# Editing an antibody against a fungal GRAM domain

The target is the GRAM domain of sterol 3-beta-glucosyltransferase from Aspergillus oryzae.

Target sequence: RFRAHFALPSTERLQATYYAYLHRVLPLYGKIYISQKKLCFRSLIPGTRTKLILPLKDIENVEKEKGFRFGYQGLVIIIRGHEELFFEFNTADARDDCAVTVHQ

Starting antibody Fv: VH: EVQLVQSGAEVKKPGSSVKVSCKASGGTFRNSAISWVRQAPGQGLEWMGVIAPKYDEADYAQKFQGRVTITADESTSTAYMELSSLRSEDTAVYYCARSDRPYGIDELLYWGQGTLVTVSS VL: NFMLTQPHSVSESPGKTVTISCTRSSGGIDTNYVQWYQQRPGSAPTTVIYRDNKRPSGVPDRFSGSIDSSSNSASLTISGLKTEDEADYYCQSVEMPPFSLVFGGGTKLTVL

This is the structural model for those sequences.
């Protein structure tokens, strides 16, 4: 469950989830969870334990970009301090919905 | 200002290995992707592989898989490319090229001066 | 796997405009970003266009990039040609999976 995966308090309410690839050099398949205050990601690849927790207040902007895979769409999350995350989605609808949800 | 300074030219015999360095200055080395591209005399550009220092994660072109190793040292802001089992057709200028983002493996924004590697018997 | 095909050479007079094409053999040209590199004789490449149509700092605005989905090609346009623009020009895109950078064969631009 969302709160257990990220050790979050019971007051942290889940708003949306998205399947996506987190890009490093190689893409890492996983699940994005957006709550009222956090953007969280955990990998779904067996044997991997990558998790991240990002306060939404630390996000400066989101930008749409082309994905690397045919038909896939990219979303850049721009974080204070010049950090960036790149997520790739298999549909433009999921990417766009995620971008709107992060803004809210 | 981002600068990439590569090690000097090398002359190698067939069957040996070469290790070329690429020292970065300016920008944030950790938050970049560094590719290696070679160019044989009179020929075009050929991609060899890429590393993202932040993740210590590299990927290689299929043609070079098993012969090339790309590494990075954050403490010296230096990337390395080692090519083994050298053949005469490996004679080329080897370039490092850098993006401003660790996932920006599709774009080469800044280029090193090149390192000539000559493989002759 | 796809190829990027460029004309072998183009020439044009100073002050004029030249367009260098880059045609993708399979899949859509608009699927992935296209970059353009300039390489003067004896020198390392430099980037003149990235992400289809963006210029790095220091690249004059007479260099522009564009995408034409109907011809499945990208173009580099150089207006107000100067003699220092004489160089080889390479387009580049990506393929995945697996990840690979794909370069065009290069175009020699002569400014006469």
């Amino acid at each position: 469950r969302f709160r257990a995966h990220f050790a979050l308090p019971s007051t942290e309410r889940l708003q949306a989830t998205y399947y996506a690839y987190l890009h490093r050099v190689l893409p890492l398949y996983g699940k994005i969870y957006i709550s009222q205050k956090k953007l969280c990601f955990r990998s779904l690849i067996p044997g991997t334990r990558t998790k991240l927790i990002l306060p939404l207040k630390d996000i400066e902007n989101v930008e749409k970009e082309k994905g690397f895979r045919f038909g896939y769409q990219g979303l850049v999350i721009i974080i204070r301090g010049h950090e960036e995350l790149f997520f790739e989605f298999n549909t433009a609808d999921a990417r766009d919905d995620c971008a709107v949800t992060v803004h809210q | 200002e981002v600068q990439l300074v590569q090690s000097g030219a090398e002359v190698k015999k067939p069957g040996s290995s070469v290790k070329v360095s690429c020292k970065a200055s300016g920008g944030t080395f950790r938050n970049s992707a560094i590719s290696w591209v070679r160019q044989a005399p009179g020929q075009g550009l050929e991609w060899m592989g890429v590393i993202a220092p932040k993740y210590d994660e590299a990927d290689y072109a299929q043609k070079f898989q098993g012969r090339v190793t790309i590494t990075a040292d954050e403490s010296t802001s230096t990337a390395y490319m080692e090519l083994s089992s050298l053949r005469s057709e490996d004679t080329a200028v080897y370039y490092c090229a850098r993006s401003d983002r660790p996932y920006g493996i599709d774009e080469l924004l800044y280029w090193g001066q090149g390192t000539l590697v000559t493989v002759s018997s | 796997n796809f190829m990027l095909t460029q004309p072998h050479s183009v020439s044009e007079s100073p002050g004029k405009t030249v367009t260098i094409s880059c045609t993708r053999s399979s899949g859509g040209i608009d699927t992935n970003y296209v970059q353009w590199y300039q390489q003067r004789p004896g020198s390392a490449p430099t980037t003149v266009i990235y992400r289809d149509n963006k210029r790095p700092s220091g690249v004059p605005d007479r260099f522009s990039g564009s995408i034409d989905s109907s011809s499945n090609s990208a173009s580099l346009t150089i207006s107000g040609l100067k003699t220092e623009d004489e160089a080889d020009y390479y387009c580049q895109s990506v393929e995945m999976p697996p990840f690979s950078l794909v370069f065009g064969g290069g175009t020699k631009l002569t400014v006469l």

The site spans strands and loops, taking in H23 to P27, E65 to F70, V76, H82 to E84, and F86. Target residues have no prefix, while the binder's heavy and light chains are marked H: and L:, each numbered sequentially.

All structures and binding outcomes here are computed predictions, not measurements. Each candidate is made from the running best, initially the starting design, and compared with it.

## Candidate 1

What does H:Y55G/H:P102D do?

Predicted affinity is far lower, and the edits are dropped. H:Y55 rests against R24 beforehand, and H:P102 grazes it. The variant cannot be placed reliably, but losing an aromatic contact and a loop-stiffening proline could each contribute.

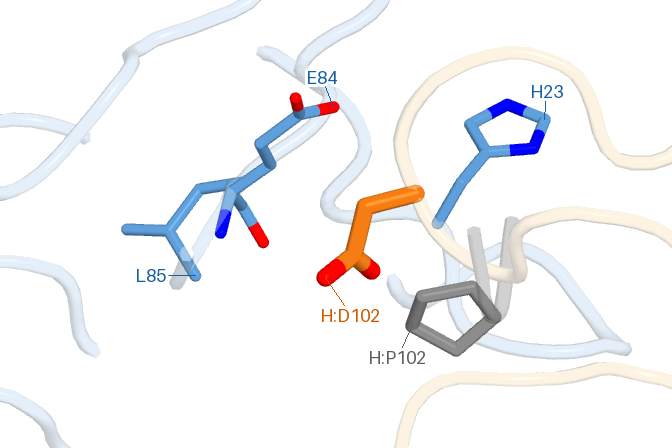
H:P102D overlaid on the earlier pose, with the old side chain gray, the new one orange, and target H23, E84 and L85 blue. In every panel, a dashed line is a polar contact in that particular model; the description keeps to bonds found in a majority of the models.

## Candidate 2

How does H:Y103D/L:D52P fare?

It underperforms severely in silico and is discarded, with no dependable pose. Originally, H:Y103 lies against V76, E84 and F86 and hydrogen-bonds to E84, while L:D52 pairs with K66. Aspartate plausibly repels E84, and proline cannot keep the salt bridge.

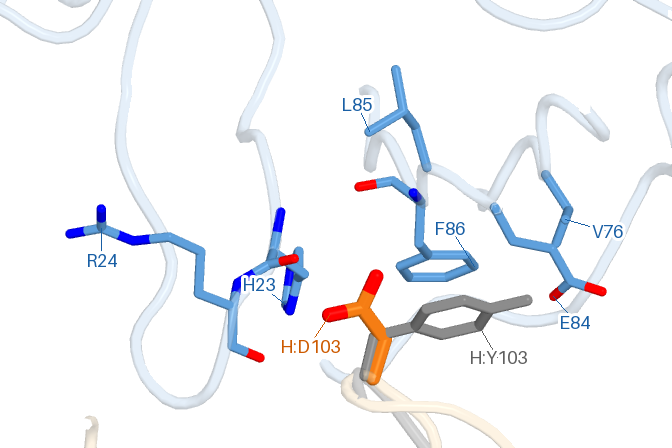
H:Y103D overlaid on the earlier pose, near target V76, E84 and F86.

## Candidate 3

What follows from H:Y55K/L:N32I?

The variant is far less likely to bind, by the model, and is set aside. Its placement is uncertain. Lysine may repel R24, which the tyrosine contacts, and isoleucine's side chain cannot reproduce the hydrogen bond from L:N32 to the F68 backbone.

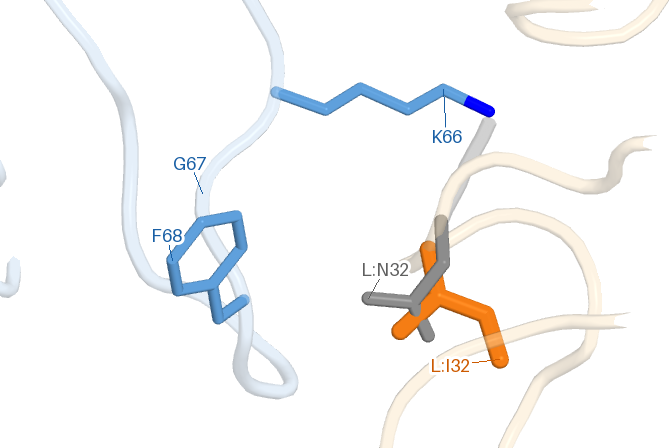
L:N32I beside target K66, G67 and F68.

## Candidate 4

What is the effect of H:G104R?

Predicted affinity is higher, making this the running best. Where glycine has no lasting contact, arginine reaches from CDR-H3 to form a salt bridge with E65 and a hydrogen bond to the K66 backbone. Its long, branched, positive side chain suits both partners. Elsewhere, H:R101 gains a salt bridge with E84, and H:E57 a hydrogen bond to the L26 backbone.

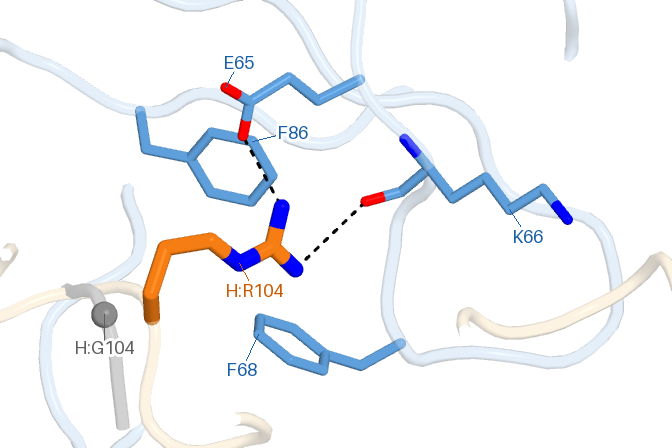
H:G104R among target E65, K66, F68 and F86.

## Candidate 5

How does H:Y103R/L:Y33N compare?

The pair is predicted to be harmless, and the running best stands. H:R103 still covers V76 and F86 and forms salt bridges with E65 and E84. Those gains may offset the losses: L:N33 lets go of K66, and L:R51 no longer pairs with E65.

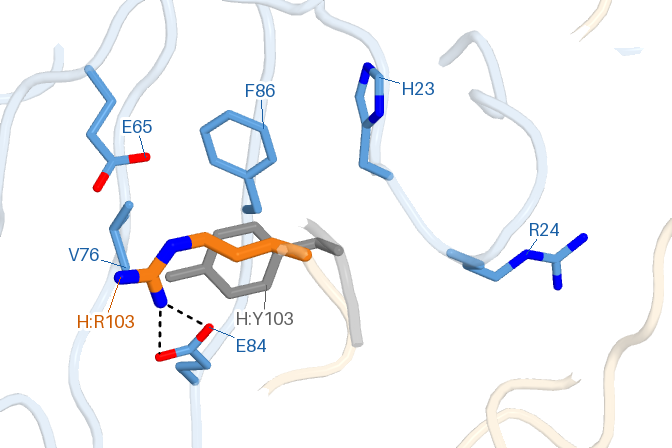
H:Y103R with target E65, V76, E84 and F86.

## Candidate 6

What happens with H:R104K/L:R51L?

The pair is predicted to be harmful and is not kept. Lysine retains the E65 salt bridge but loses the bond to the K66 backbone, while leucine removes the L:R51 bridge to E65. Charge alone may not replace arginine's hydrogen bonding, though neither edit is isolated.

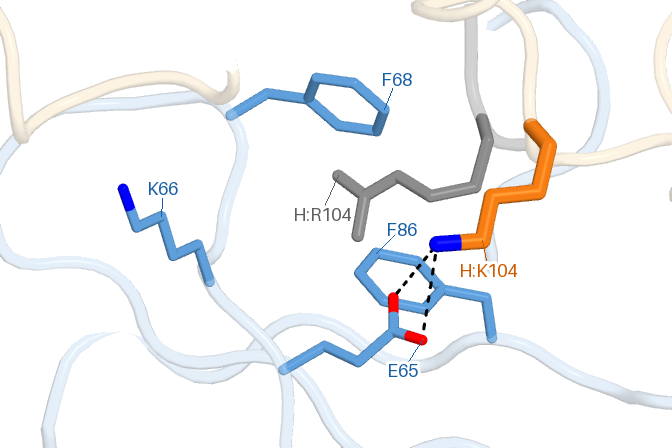
H:R104K near target E65 and K66.

## Candidate 7

Does the charge reversal L:D30R matter?

Predicted affinity is about the same, so aspartate stays. This CDR-L1 position hydrogen-bonds to K66 through its own backbone, which probably explains why either side chain serves.

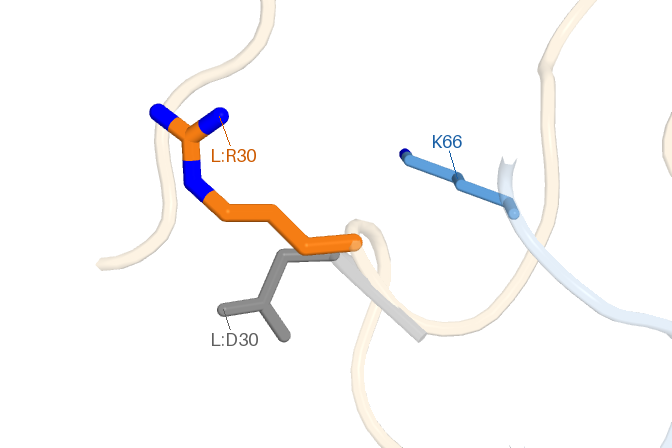
L:D30R next to target K66.

## Candidate 8

What comes of H:Y55F/H:D59T?

It performs comparably in silico and is not adopted. Phenylalanine leans on R24 as tyrosine does, suggesting that the hydroxyl is dispensable. Also in CDR-H2, threonine trades the aspartate's L26 contact for one with V25.

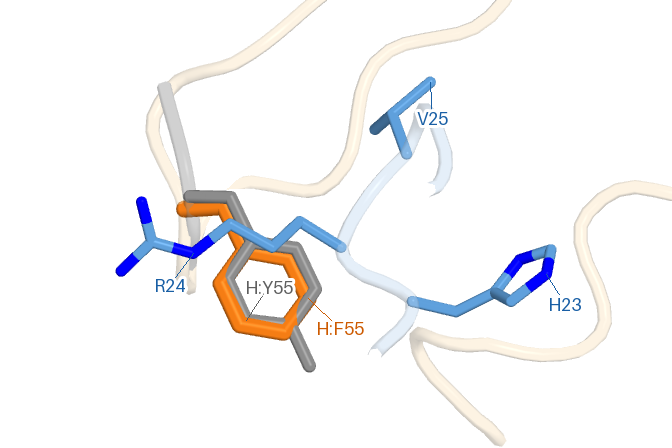
H:Y55F beside target H23, R24 and V25.

## Candidate 9

How does the design respond to L:T31L/L:R51E?

Predicted affinity hardly moves, and neither edit is retained. Leucine keeps the threonine's contact with F70. Glutamate replaces a salt bridge to E65 with a like charge nearby, so that bridge seems expendable, although a new hydrogen bond from L:Y33 to E65 may compensate.

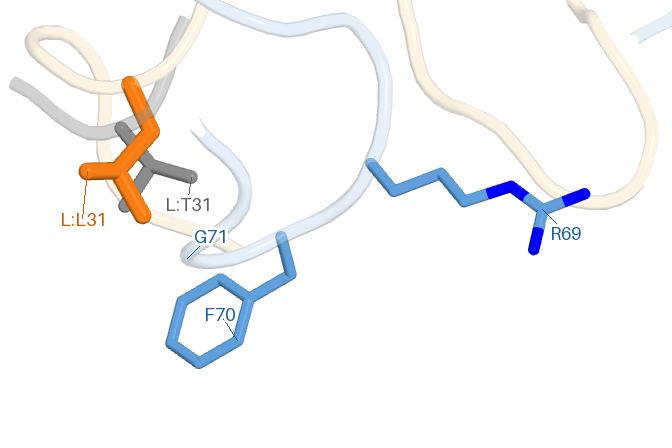
L:T31L near target R69, F70 and G71.

## Candidate 10

What results from H:Y103E/L:V94W?

Predicted affinity is much lower, and the pair is rejected. No trustworthy pose emerges. As in candidate 2, an acid replaces the ring beside E84, suggesting repulsion where arginine is tolerated. Tryptophan might also crowd F68, which L:V94 only brushes.

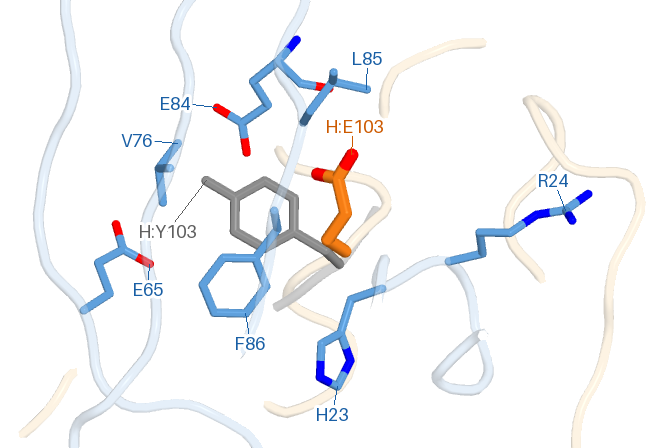
H:Y103E among target E65, V76, E84 and F86.

## Candidate 11

Where does H:K54Y/L:M96F lead?

It is about as likely to bind, by the model, and the running best remains. Tyrosine gives up the lysine's salt bridge with E83, while phenylalanine preserves the methionine's contacts with P27, F68 and R69. The bridge appears nonessential in this pairing.

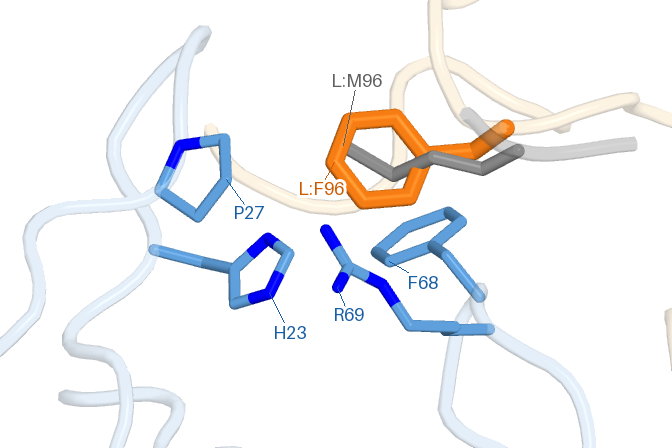
L:M96F with target H23, P27, F68 and R69.

## Candidate 12

What does L:Y33Q change?

The edit is predicted to be harmless but is not carried forward. Glutamine loses the tyrosine's hydrogen bond to the K66 backbone and most of its packing there. H:E57 also loses bonds to the target backbone, while H:Y103 gains contact with H23. These contacts do not readily explain the even result.

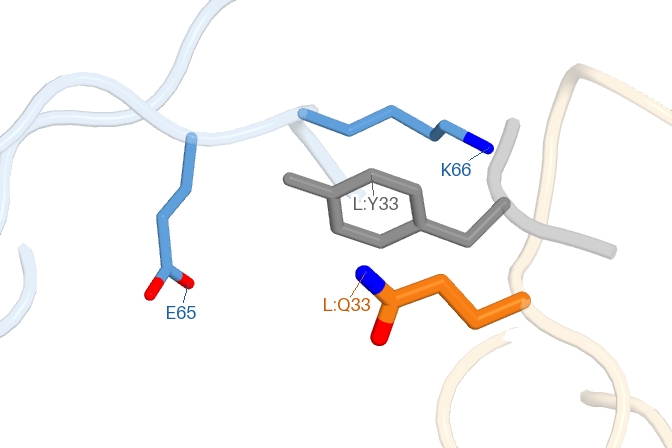
L:Y33Q beside target E65 and K66.

## Candidate 13

How does H:A58K/L:V94Q perform?

It outperforms the running best in silico and replaces it. In CDR-L3, the longer glutamine settles against F68, which valine scarcely reaches. H:K58 only skims L26, as alanine does V25.

CDR-H3 contacts shift too. H:Y103 gains H23 and a backbone-to-backbone hydrogen bond with R24, and H:R104 meets F86, while H:I105 and H:D106 leave F68. The benefit may come from this rearrangement and cannot be assigned to one edit.

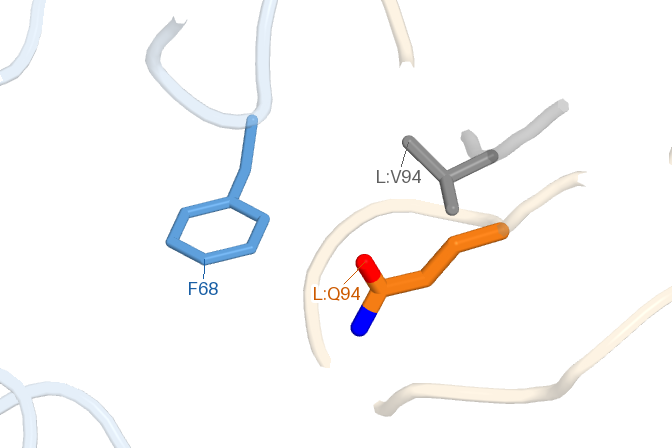
L:V94Q next to target F68.

## Candidate 14

What is the outcome of H:E57Q/L:N32D?

The pair is predicted to be very harmful and is abandoned, with no credible pose. In the running best, H:E57 sits against R24 and hydrogen-bonds to the V25 and L26 backbone, while L:N32 bonds to the F68 backbone. Exchanging acids and amides preserves size but alters charge and hydrogen-bond donors, which may spoil either attachment.

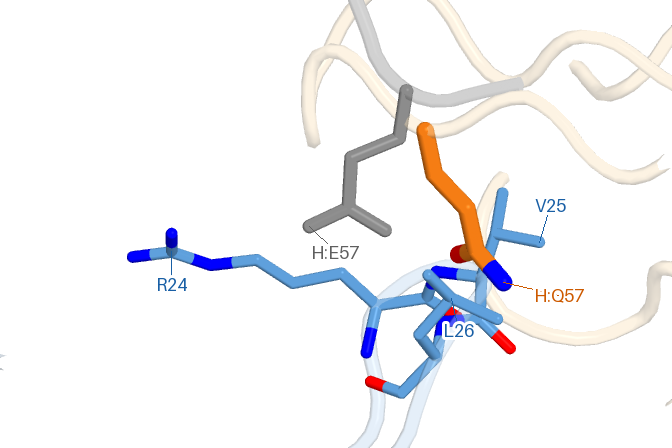
H:E57Q overlaid on the earlier pose, near target R24, V25 and L26.

## Candidate 15

What about L:P56L?

Predicted affinity is essentially unchanged, so proline stays. Neither residue at this CDR-L2 position contacts the target consistently. Some heavy-chain contacts come and go, with no evident direct link to the edit.

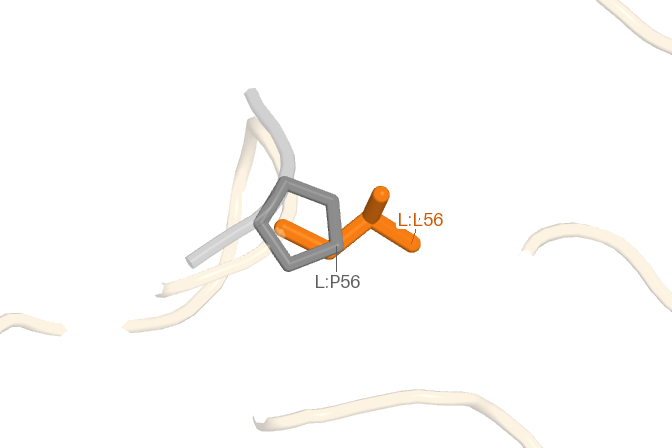
L:P56L, with no target residue close enough to draw.

## Candidate 16

How does L:T31I/L:F99I turn out?

It is more likely to bind, by the model, and becomes the running best. L:I31 contacts both R69 and F70, where threonine at this stage contacts only R69. L:I99 keeps L26 but exchanges P27 and F68 for V25. A better hydrophobic fit at either spot could account for the gain.

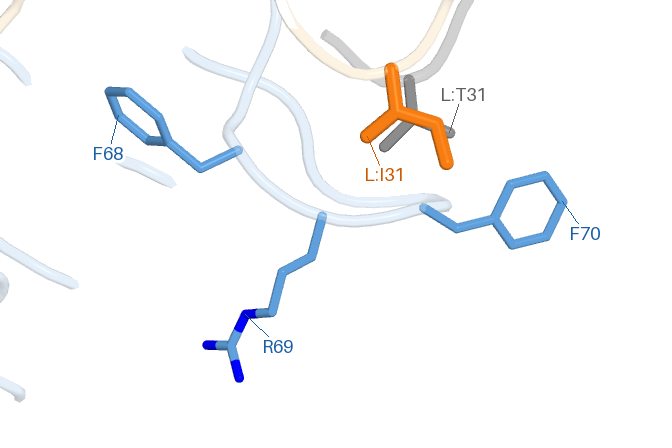
L:T31I beside target F68, R69 and F70.

## Candidate 17

What effect does H:N31L/H:A52G have?

The edits are predicted to be helpful, and both enter the running best. In CDR-H1, leucine lies against E83, which asparagine only grazes. H:G52, like alanine, makes little contact with V25.

Elsewhere, H:E57 regains its salt bridge with R24, H:R101 switches from E84 to E65, and L:I99 leaves V25 and L26. Added packing or a more accommodating CDR-H2 may be responsible.

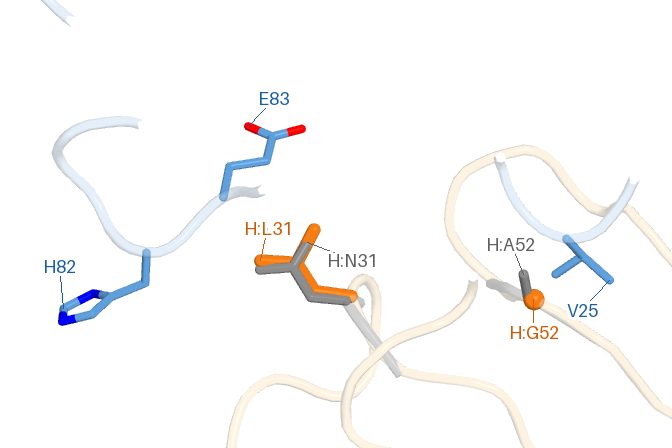
H:N31L/H:A52G with target V25, H82 and E83.

## Candidate 18

What does L:M96F do on its own?

It performs about equally in silico, and methionine is retained. Phenylalanine keeps the contacts with H23, P27 and F68 and adds R69, while H:E57 loses its packing against V25. This patch seems to accept either large hydrophobic side chain.

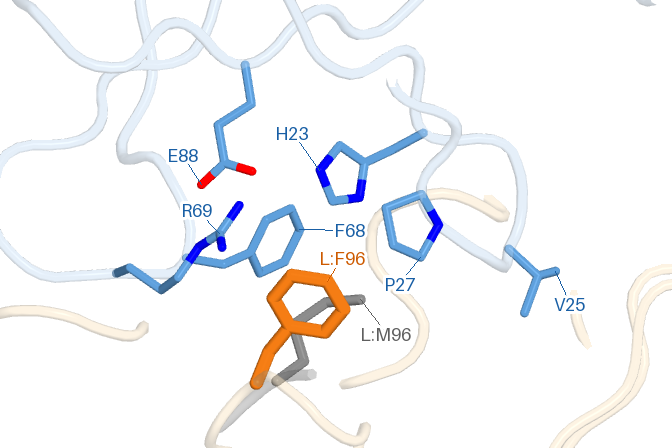
L:M96F among target H23, P27, F68 and R69.

## What this target wants from a binder

The overall best is candidate 17, which carries H:N31L/H:A52G/H:A58K/H:G104R/L:T31I/L:V94Q/L:F99I. It far outperforms the start in silico, and its interface is predicted with confidence.

Final design: VH: EVQLVQSGAEVKKPGSSVKVSCKASGGTFRLSAISWVRQAPGQGLEWMGVIGPKYDEKDYAQKFQGRVTITADESTSTAYMELSSLRSEDTAVYYCARSDRPYRIDELLYWGQGTLVTVSS VL: NFMLTQPHSVSESPGKTVTISCTRSSGGIDINYVQWYQQRPGSAPTTVIYRDNKRPSGVPDRFSGSIDSSSNSASLTISGLKTEDEADYYCQSQEMPPISLVFGGGTKLTVL

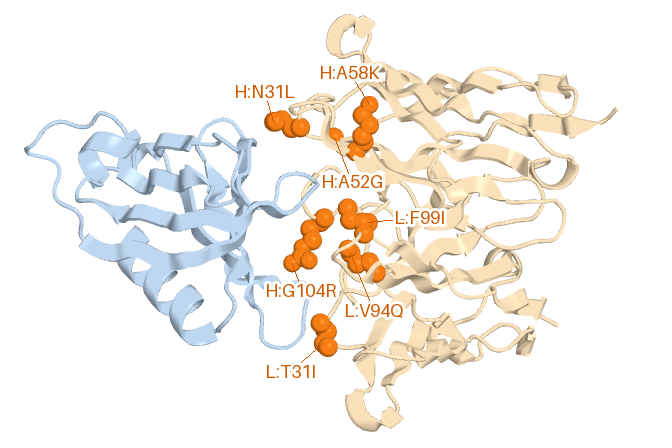
The final complex, with the target pale blue, the binder pale orange, and side chains that differ from the start as orange spheres.

The predictions favor a CDR-H3 that meets both the acidic E65 and E84 and the hydrophobic V76 and F86. That means arginine at H:104, the only gain traced to a single edit, and a large side chain at H:103, either tyrosine or possibly arginine.

Around this core, they favor an aromatic ring at H:55 against R24, glutamate at H:57 and asparagine at L:32 for bonds to the target backbone, and a large hydrophobic residue at L:96. Leucine at H:31, isoleucine at L:31 and glutamine at L:94 extend the packing onto E83, F70 and F68 respectively, though each is tested only with a partner edit.

The changes to avoid are acids at H:103, loss of the H:55 ring, and altered hydrogen bonding at H:57 or L:32, all warnings inferred from paired edits. The side chains at L:30, L:33 and L:56 appear freer to vary.